# A nanobody against an acyl carrier protein

A phenylalanine, flanked by two glutamates on the same helix, is the most distinctive feature of this site on an acyl carrier protein from Cystobacterineae. Beside it, a second helix presents a largely hydrophobic strip of leucine, isoleucine and methionine. The binder is a 118-residue nanobody, numbered sequentially along its chain rather than by an antibody scheme.

Target sequence: MEAQTPVEPQAVSAYLTRLWSQLLQRDVNPSDDFFDVGGSSLAAIRMVMEVQSAYHIEIDVETFFEQSSINRLTDIIVKGVSQSAGAKKQ

Starting nanobody: QVQLVESGGGLVQPGGSLRLSCVASGFTSRRYLLNWFRQAPGKEREFVAGVVAGEGITYYADSVKGRFTVSRDDAKNTVYLQMNSLKPEDTGVYYCKRFDIPTKESLWGQGTQVTVSS

Every structure and every change in binding described here is computed, and none is measured.

At the start, the nanobody's CDR2 loop covers the target's L42, I45 and M49, while CDR1 and CDR3 gather around the target's F65 and the neighboring E62 and E66. Each candidate is made from the baseline, the best design so far, and is compared with it.

## The two helices and the loops that cover them

The first candidate carries Y59W in CDR2, where the tyrosine spans both helices by touching the target's I45, M49 and V61. The result is level with the baseline by the score, so tyrosine stays. Tryptophan meets I45 and V61 but misses M49, suggesting that the larger ring adds no useful coverage in this setting.

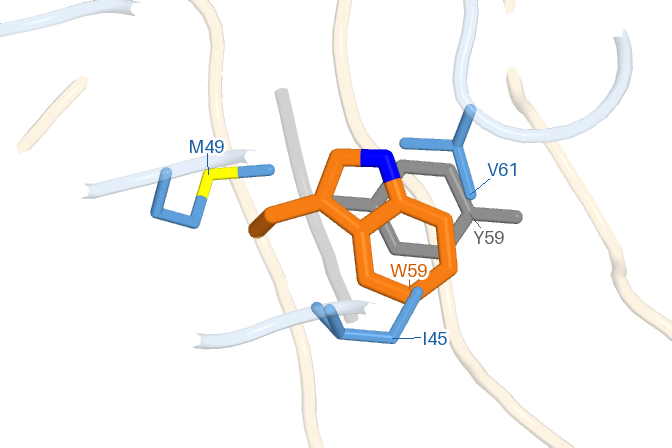
Y59W is shown with I45, M49 and V61, with the old side chain in gray, the new one in orange and target residues in blue. Throughout, dashed lines are the polar contacts of just the one model drawn; the text follows the consensus of the predictions, so the two can differ.

In CDR3, F99H replaces a phenylalanine that rests against the target's E62, F65 and E66. This candidate is expected to be a weaker binder and is set aside. Its placement on the target is uncertain, so no new contacts can be trusted. Histidine is smaller and more polar, and may be a poorer partner for the ring of F65.

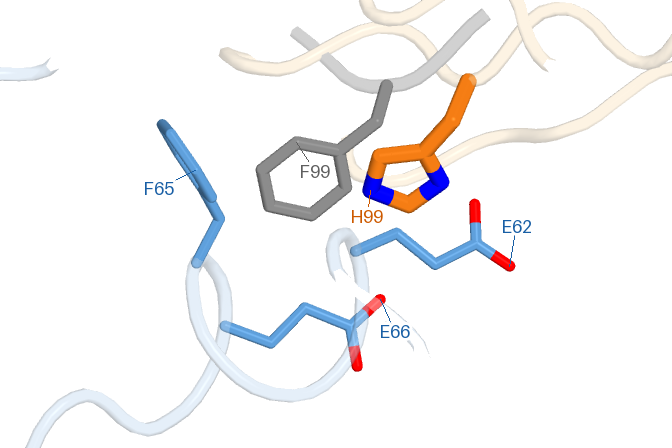
F99H is shown with the target's E62, F65 and E66.

E55D shortens a CDR2 glutamate that leans on the target's L42. Predicted binding is essentially unchanged, and the baseline keeps its glutamate. The aspartate only grazes the target's S41, so the lost contact with L42 probably contributes little.

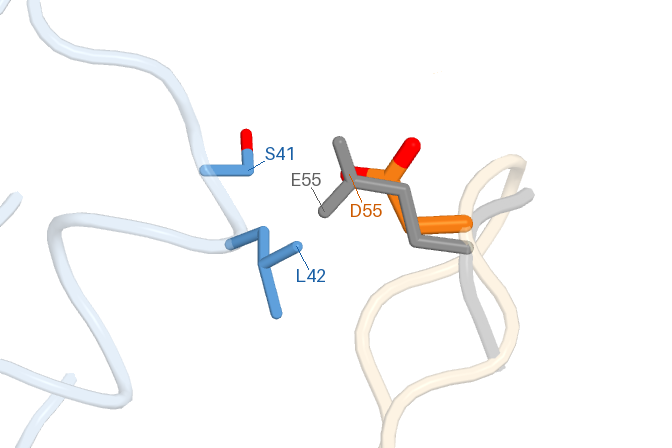
E55D is shown with the target's S41 and L42.

F99W puts a larger ring in place of the phenylalanine lying against the target's E62, F65 and E66. By the score it is inferior, and it is dropped. Again the complex cannot be modelled with confidence. Since both histidine and tryptophan fall short, this position may need the particular size and nonpolar character of phenylalanine.

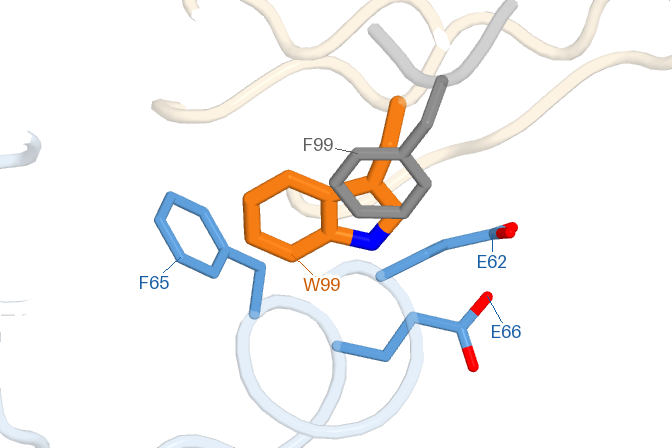
F99W is shown with the target's E62, F65 and E66.

Two CDR2 mutations come together in E55R and I57P. The glutamate touches the target's L42, and the isoleucine touches both L42 and I45. The pair is expected to make a weaker binder, and neither is kept. No reliable binding arrangement emerges. Proline could distort the backbone, and arginine reverses a charge, but their effects cannot be separated here.

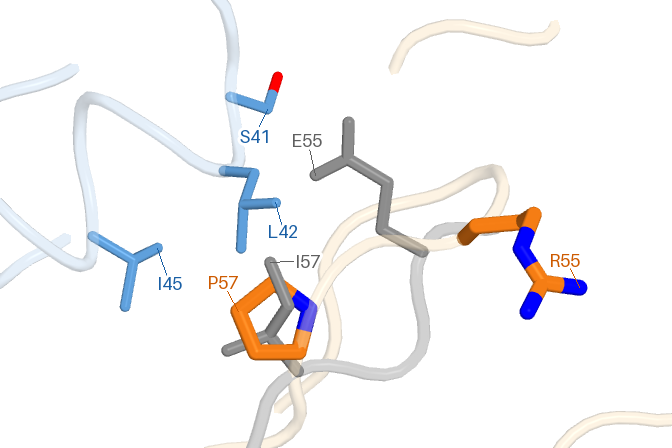
I57P and E55R are shown with the target's S41, L42 and I45.

## The patch around the target's L42 and I45

V52L lengthens a CDR2 valine whose only target contact is I45. The candidate is superior by the score and becomes the baseline. Leucine keeps I45 and also reaches the target's S41 and L42. Its extra carbon likely fills space that valine leaves open, burying more hydrophobic surface.

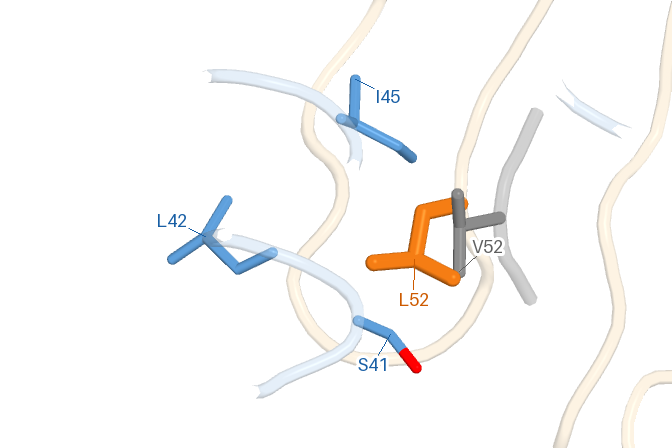
V52L is shown with the target's S41, L42 and I45.

Y59F removes the hydroxyl from the tyrosine that bridges the target's I45, M49 and V61. A much weaker binder is expected, so tyrosine remains. Phenylalanine holds on to I45 alone. The hydroxyl may help to position the ring or extend its reach, although the tyrosine shows no hydrogen bond to the target that would explain so large a drop.

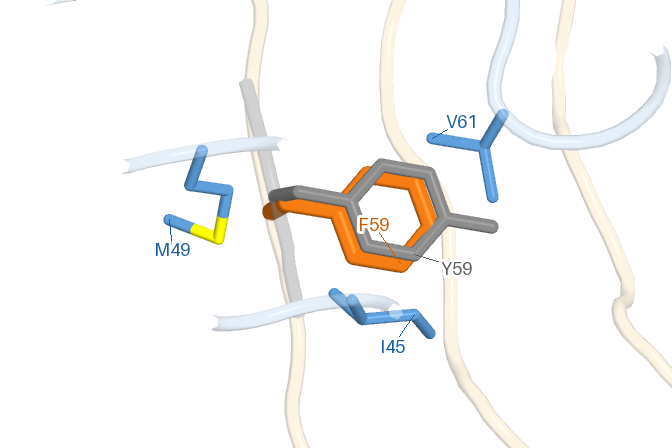
Y59F is shown with the target's I45, M49 and V61.

The next candidate combines N35Q in CDR1 with I57Y in CDR2. The asparagine hydrogen-bonds to the target's E62, while the isoleucine in this baseline touches L42, I45, R46 and M49. Together the mutations are expected to give a stronger binder, and both are carried forward.

Q35 preserves the hydrogen bond, and Y57 covers L42, I45 and R46 but not M49. Elsewhere the binder's K104 gains contact with the target's F65, while its L33, E55 and Y59 lose touch with the target's E62, L42 and V61, respectively. A broad ring may suit the helix surface, but this comparison cannot assign the gain to either mutation.

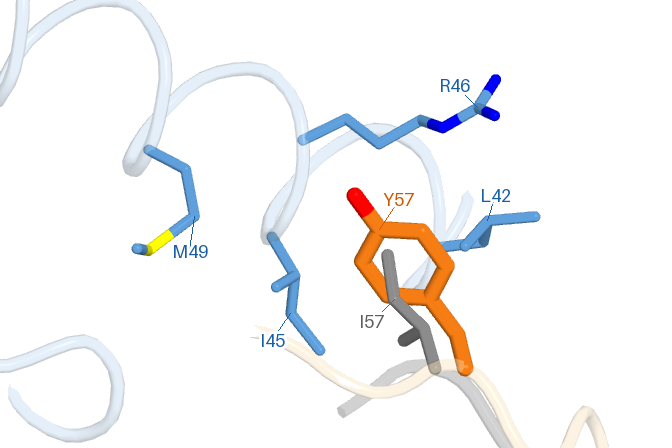
I57Y is shown with the target's L42, I45, R46 and M49.

## The stretch from the target's M49 to V61

Y59M substitutes a flexible chain for the tyrosine, which now touches only the target's I45 and M49. It is far inferior by the score and is discarded. Methionine meets the same two residues. The binder's E55 regains the target's L42, but K104 comes away from F65 and E66. The local contacts do not explain the large loss, though a rigid ring may steady the interface better than a flexible chain.

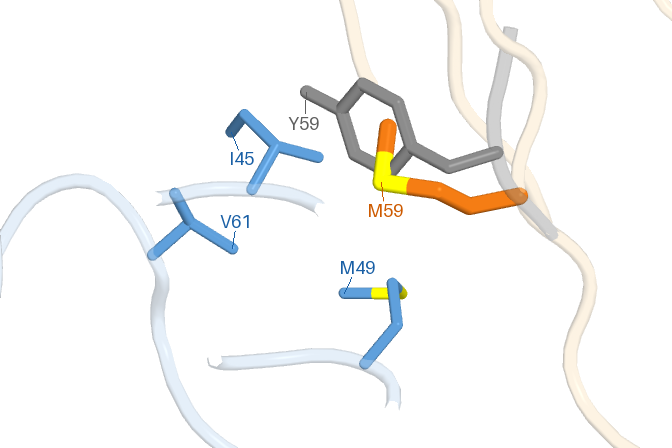
Y59M is shown with the target's I45, M49 and V61.

Y59W is now tried with L52, Q35 and Y57 in place, replacing the tyrosine that contacts the target's I45 and M49. Here it is expected to be a stronger binder, and it becomes the baseline. Tryptophan keeps both contacts and adds V61. The binder's K104 also gains a hydrogen bond to the backbone of the target's E66 while leaving F65.

The larger ring appears to restore the bridge between the helices. The same mutation was neutral in the starting design, where tyrosine already reached all three residues, so the value of a side chain can depend on its neighbors.

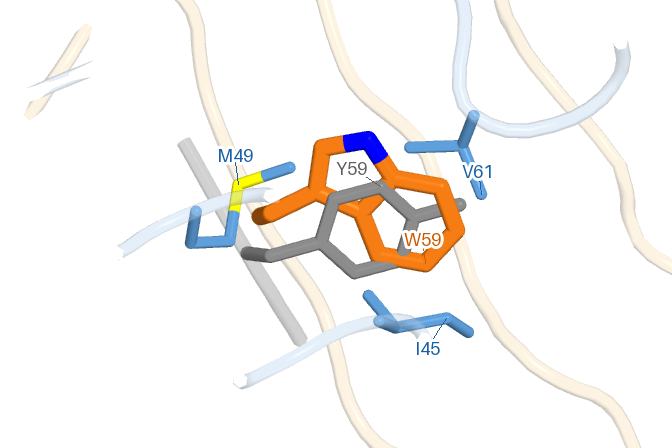
Y59W is shown in the updated baseline with the target's I45, M49 and V61.

W59L puts a smaller, branched side chain in place of the tryptophan spanning the target's I45, M49 and V61. The candidate is expected to be a far weaker binder and is not kept. The nanobody settles in a different orientation, with leucine against the target's M49 and E50. Leucine is probably too small to span the helices, so being hydrophobic is not enough here.

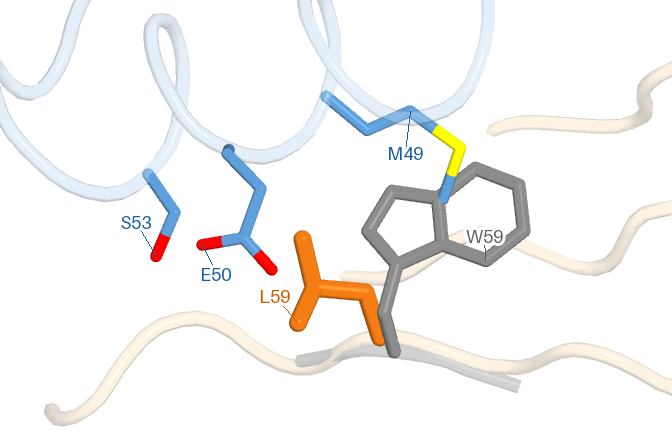
W59L is shown with the target's M49, E50 and S53, with the old binder laid onto the new pose.

## The target's R46 and its hydrophobic neighbors

Y57I and W59Y return two CDR2 positions to their starting residues. In the baseline, Y57 touches the target's L42, I45 and R46, and W59 touches I45, M49 and V61. The score places this candidate far below the baseline, which stands. I57 keeps L42 and I45 but loses R46, while Y59 reaches the same three residues as tryptophan. Both side chains shrink, so less surface is probably buried, but the share of each in the loss is unknown.

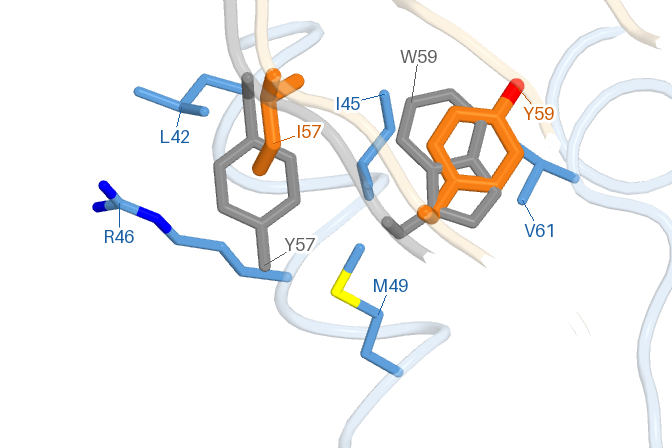
Y57I and W59Y are shown with the target's L42, I45, R46, M49 and V61.

Y57N alters only the tyrosine lying across the target's L42, I45 and R46. A weaker binder is expected, and Y57 is retained. Asparagine touches just L42. This single mutation supports a role for the ring, which can likely cover both the hydrophobic side chains and the carbon stem of the arginine in a way that a short amide cannot.

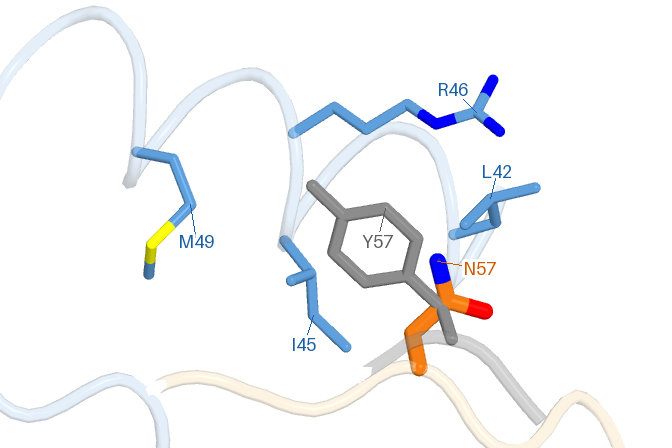
Y57N is shown with the target's L42, I45, R46 and M49.

## The target's F65 and S41, at opposite sides of the site

F99D introduces a negative charge where the CDR3 phenylalanine meets the target's E62, F65 and E66. It proves far inferior by the score, and phenylalanine stays. The model gives no dependable placement for this candidate. A plausible reason is that aspartate both removes the ring beside F65 and faces repulsion from the two glutamates.

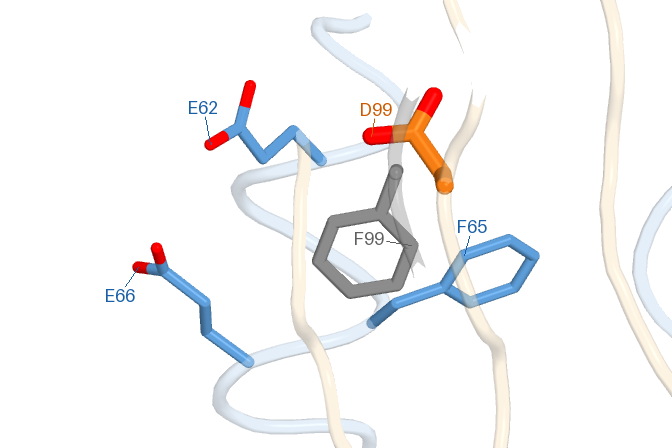
F99D is shown with the target's E62, F65 and E66.

L52G removes the CDR2 side chain that covers the target's S41, L42 and I45. The candidate is expected to be a much weaker binder and is rejected. Glycine makes no consistent contact with the target, and the binder's K104 loses its hydrogen bond to the backbone of E66. Glycine probably leaves a gap and may loosen the loop, which fits the earlier advantage of leucine over valine.

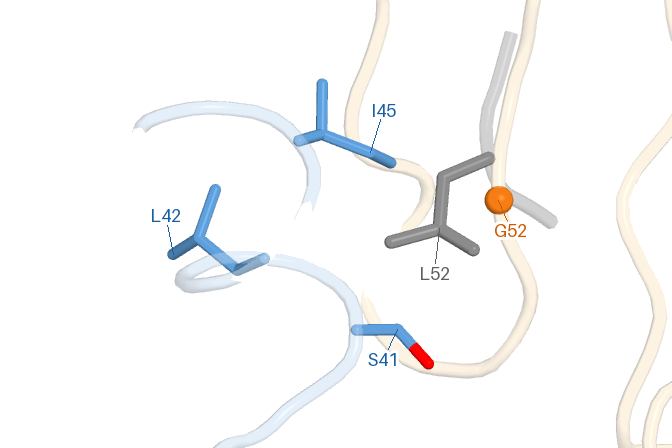
L52G is shown with the target's S41, L42 and I45.

In CDR1, L33F replaces a leucine whose only target contact in this baseline is F65. The candidate is superior by the score, and the mutation is kept. Phenylalanine touches the target's V61, E62 and F65, although the binder's F99 loses contact with E66 and K104 loses its hydrogen bond to that residue's backbone. The larger ring likely fills the space beside F65 well enough to outweigh those losses.

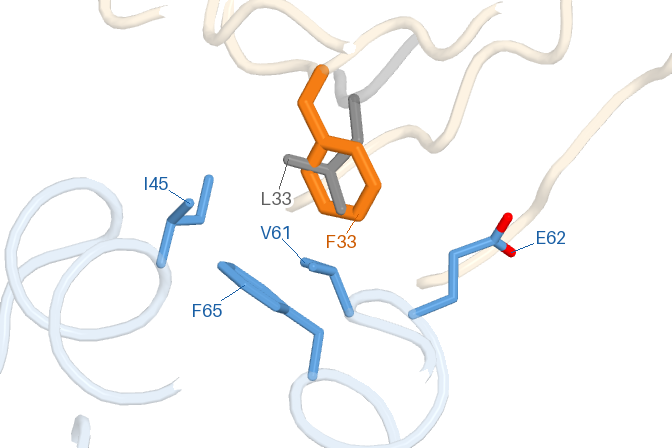
L33F is shown with the target's I45, V61, E62 and F65.

## The whole interface

The best design overall carries L33F, N35Q, V52L, I57Y and Y59W. It is expected to be a much stronger binder than the starting nanobody, and its interface is modelled with confidence.

Final nanobody: QVQLVESGGGLVQPGGSLRLSCVASGFTSRRYFLQWFRQAPGKEREFVAGVLAGEGYTWYADSVKGRFTVSRDDAKNTVYLQMNSLKPEDTGVYYCKRFDIPTKESLWGQGTQVTVSS

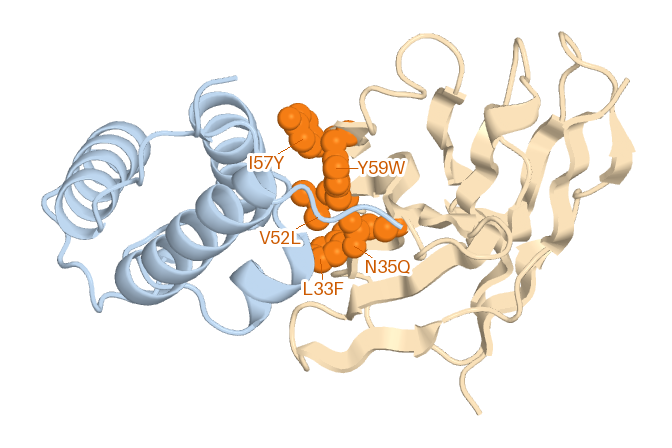
The whole final complex is shown with the target in pale blue, the binder in pale orange and the side chains that differ from the start as orange spheres.

On the helix bearing the target's L42 and I45, the predictions favor broad hydrophobic coverage from CDR2. That means leucine at binder position 52, tyrosine at 57 reaching R46, and tryptophan at 59 bridging I45 and M49 to V61. Position 55 appears less demanding, accepting either glutamate or aspartate.

Around the target's F65, they favor phenylalanines at binder positions 33 and 99, with I101 alongside. The target's E62 finds polar partners in a salt bridge from the binder's K97 and a hydrogen bond from S106, though neither position is varied here. Q35 is carried along without a separate test.

The predictions disfavor glycine at binder position 52, asparagine at 57, the combination of R55 and P57, and phenylalanine, methionine or leucine at 59. At position 99 they disfavor every replacement tried, most strongly an acidic side chain beside the target's glutamates.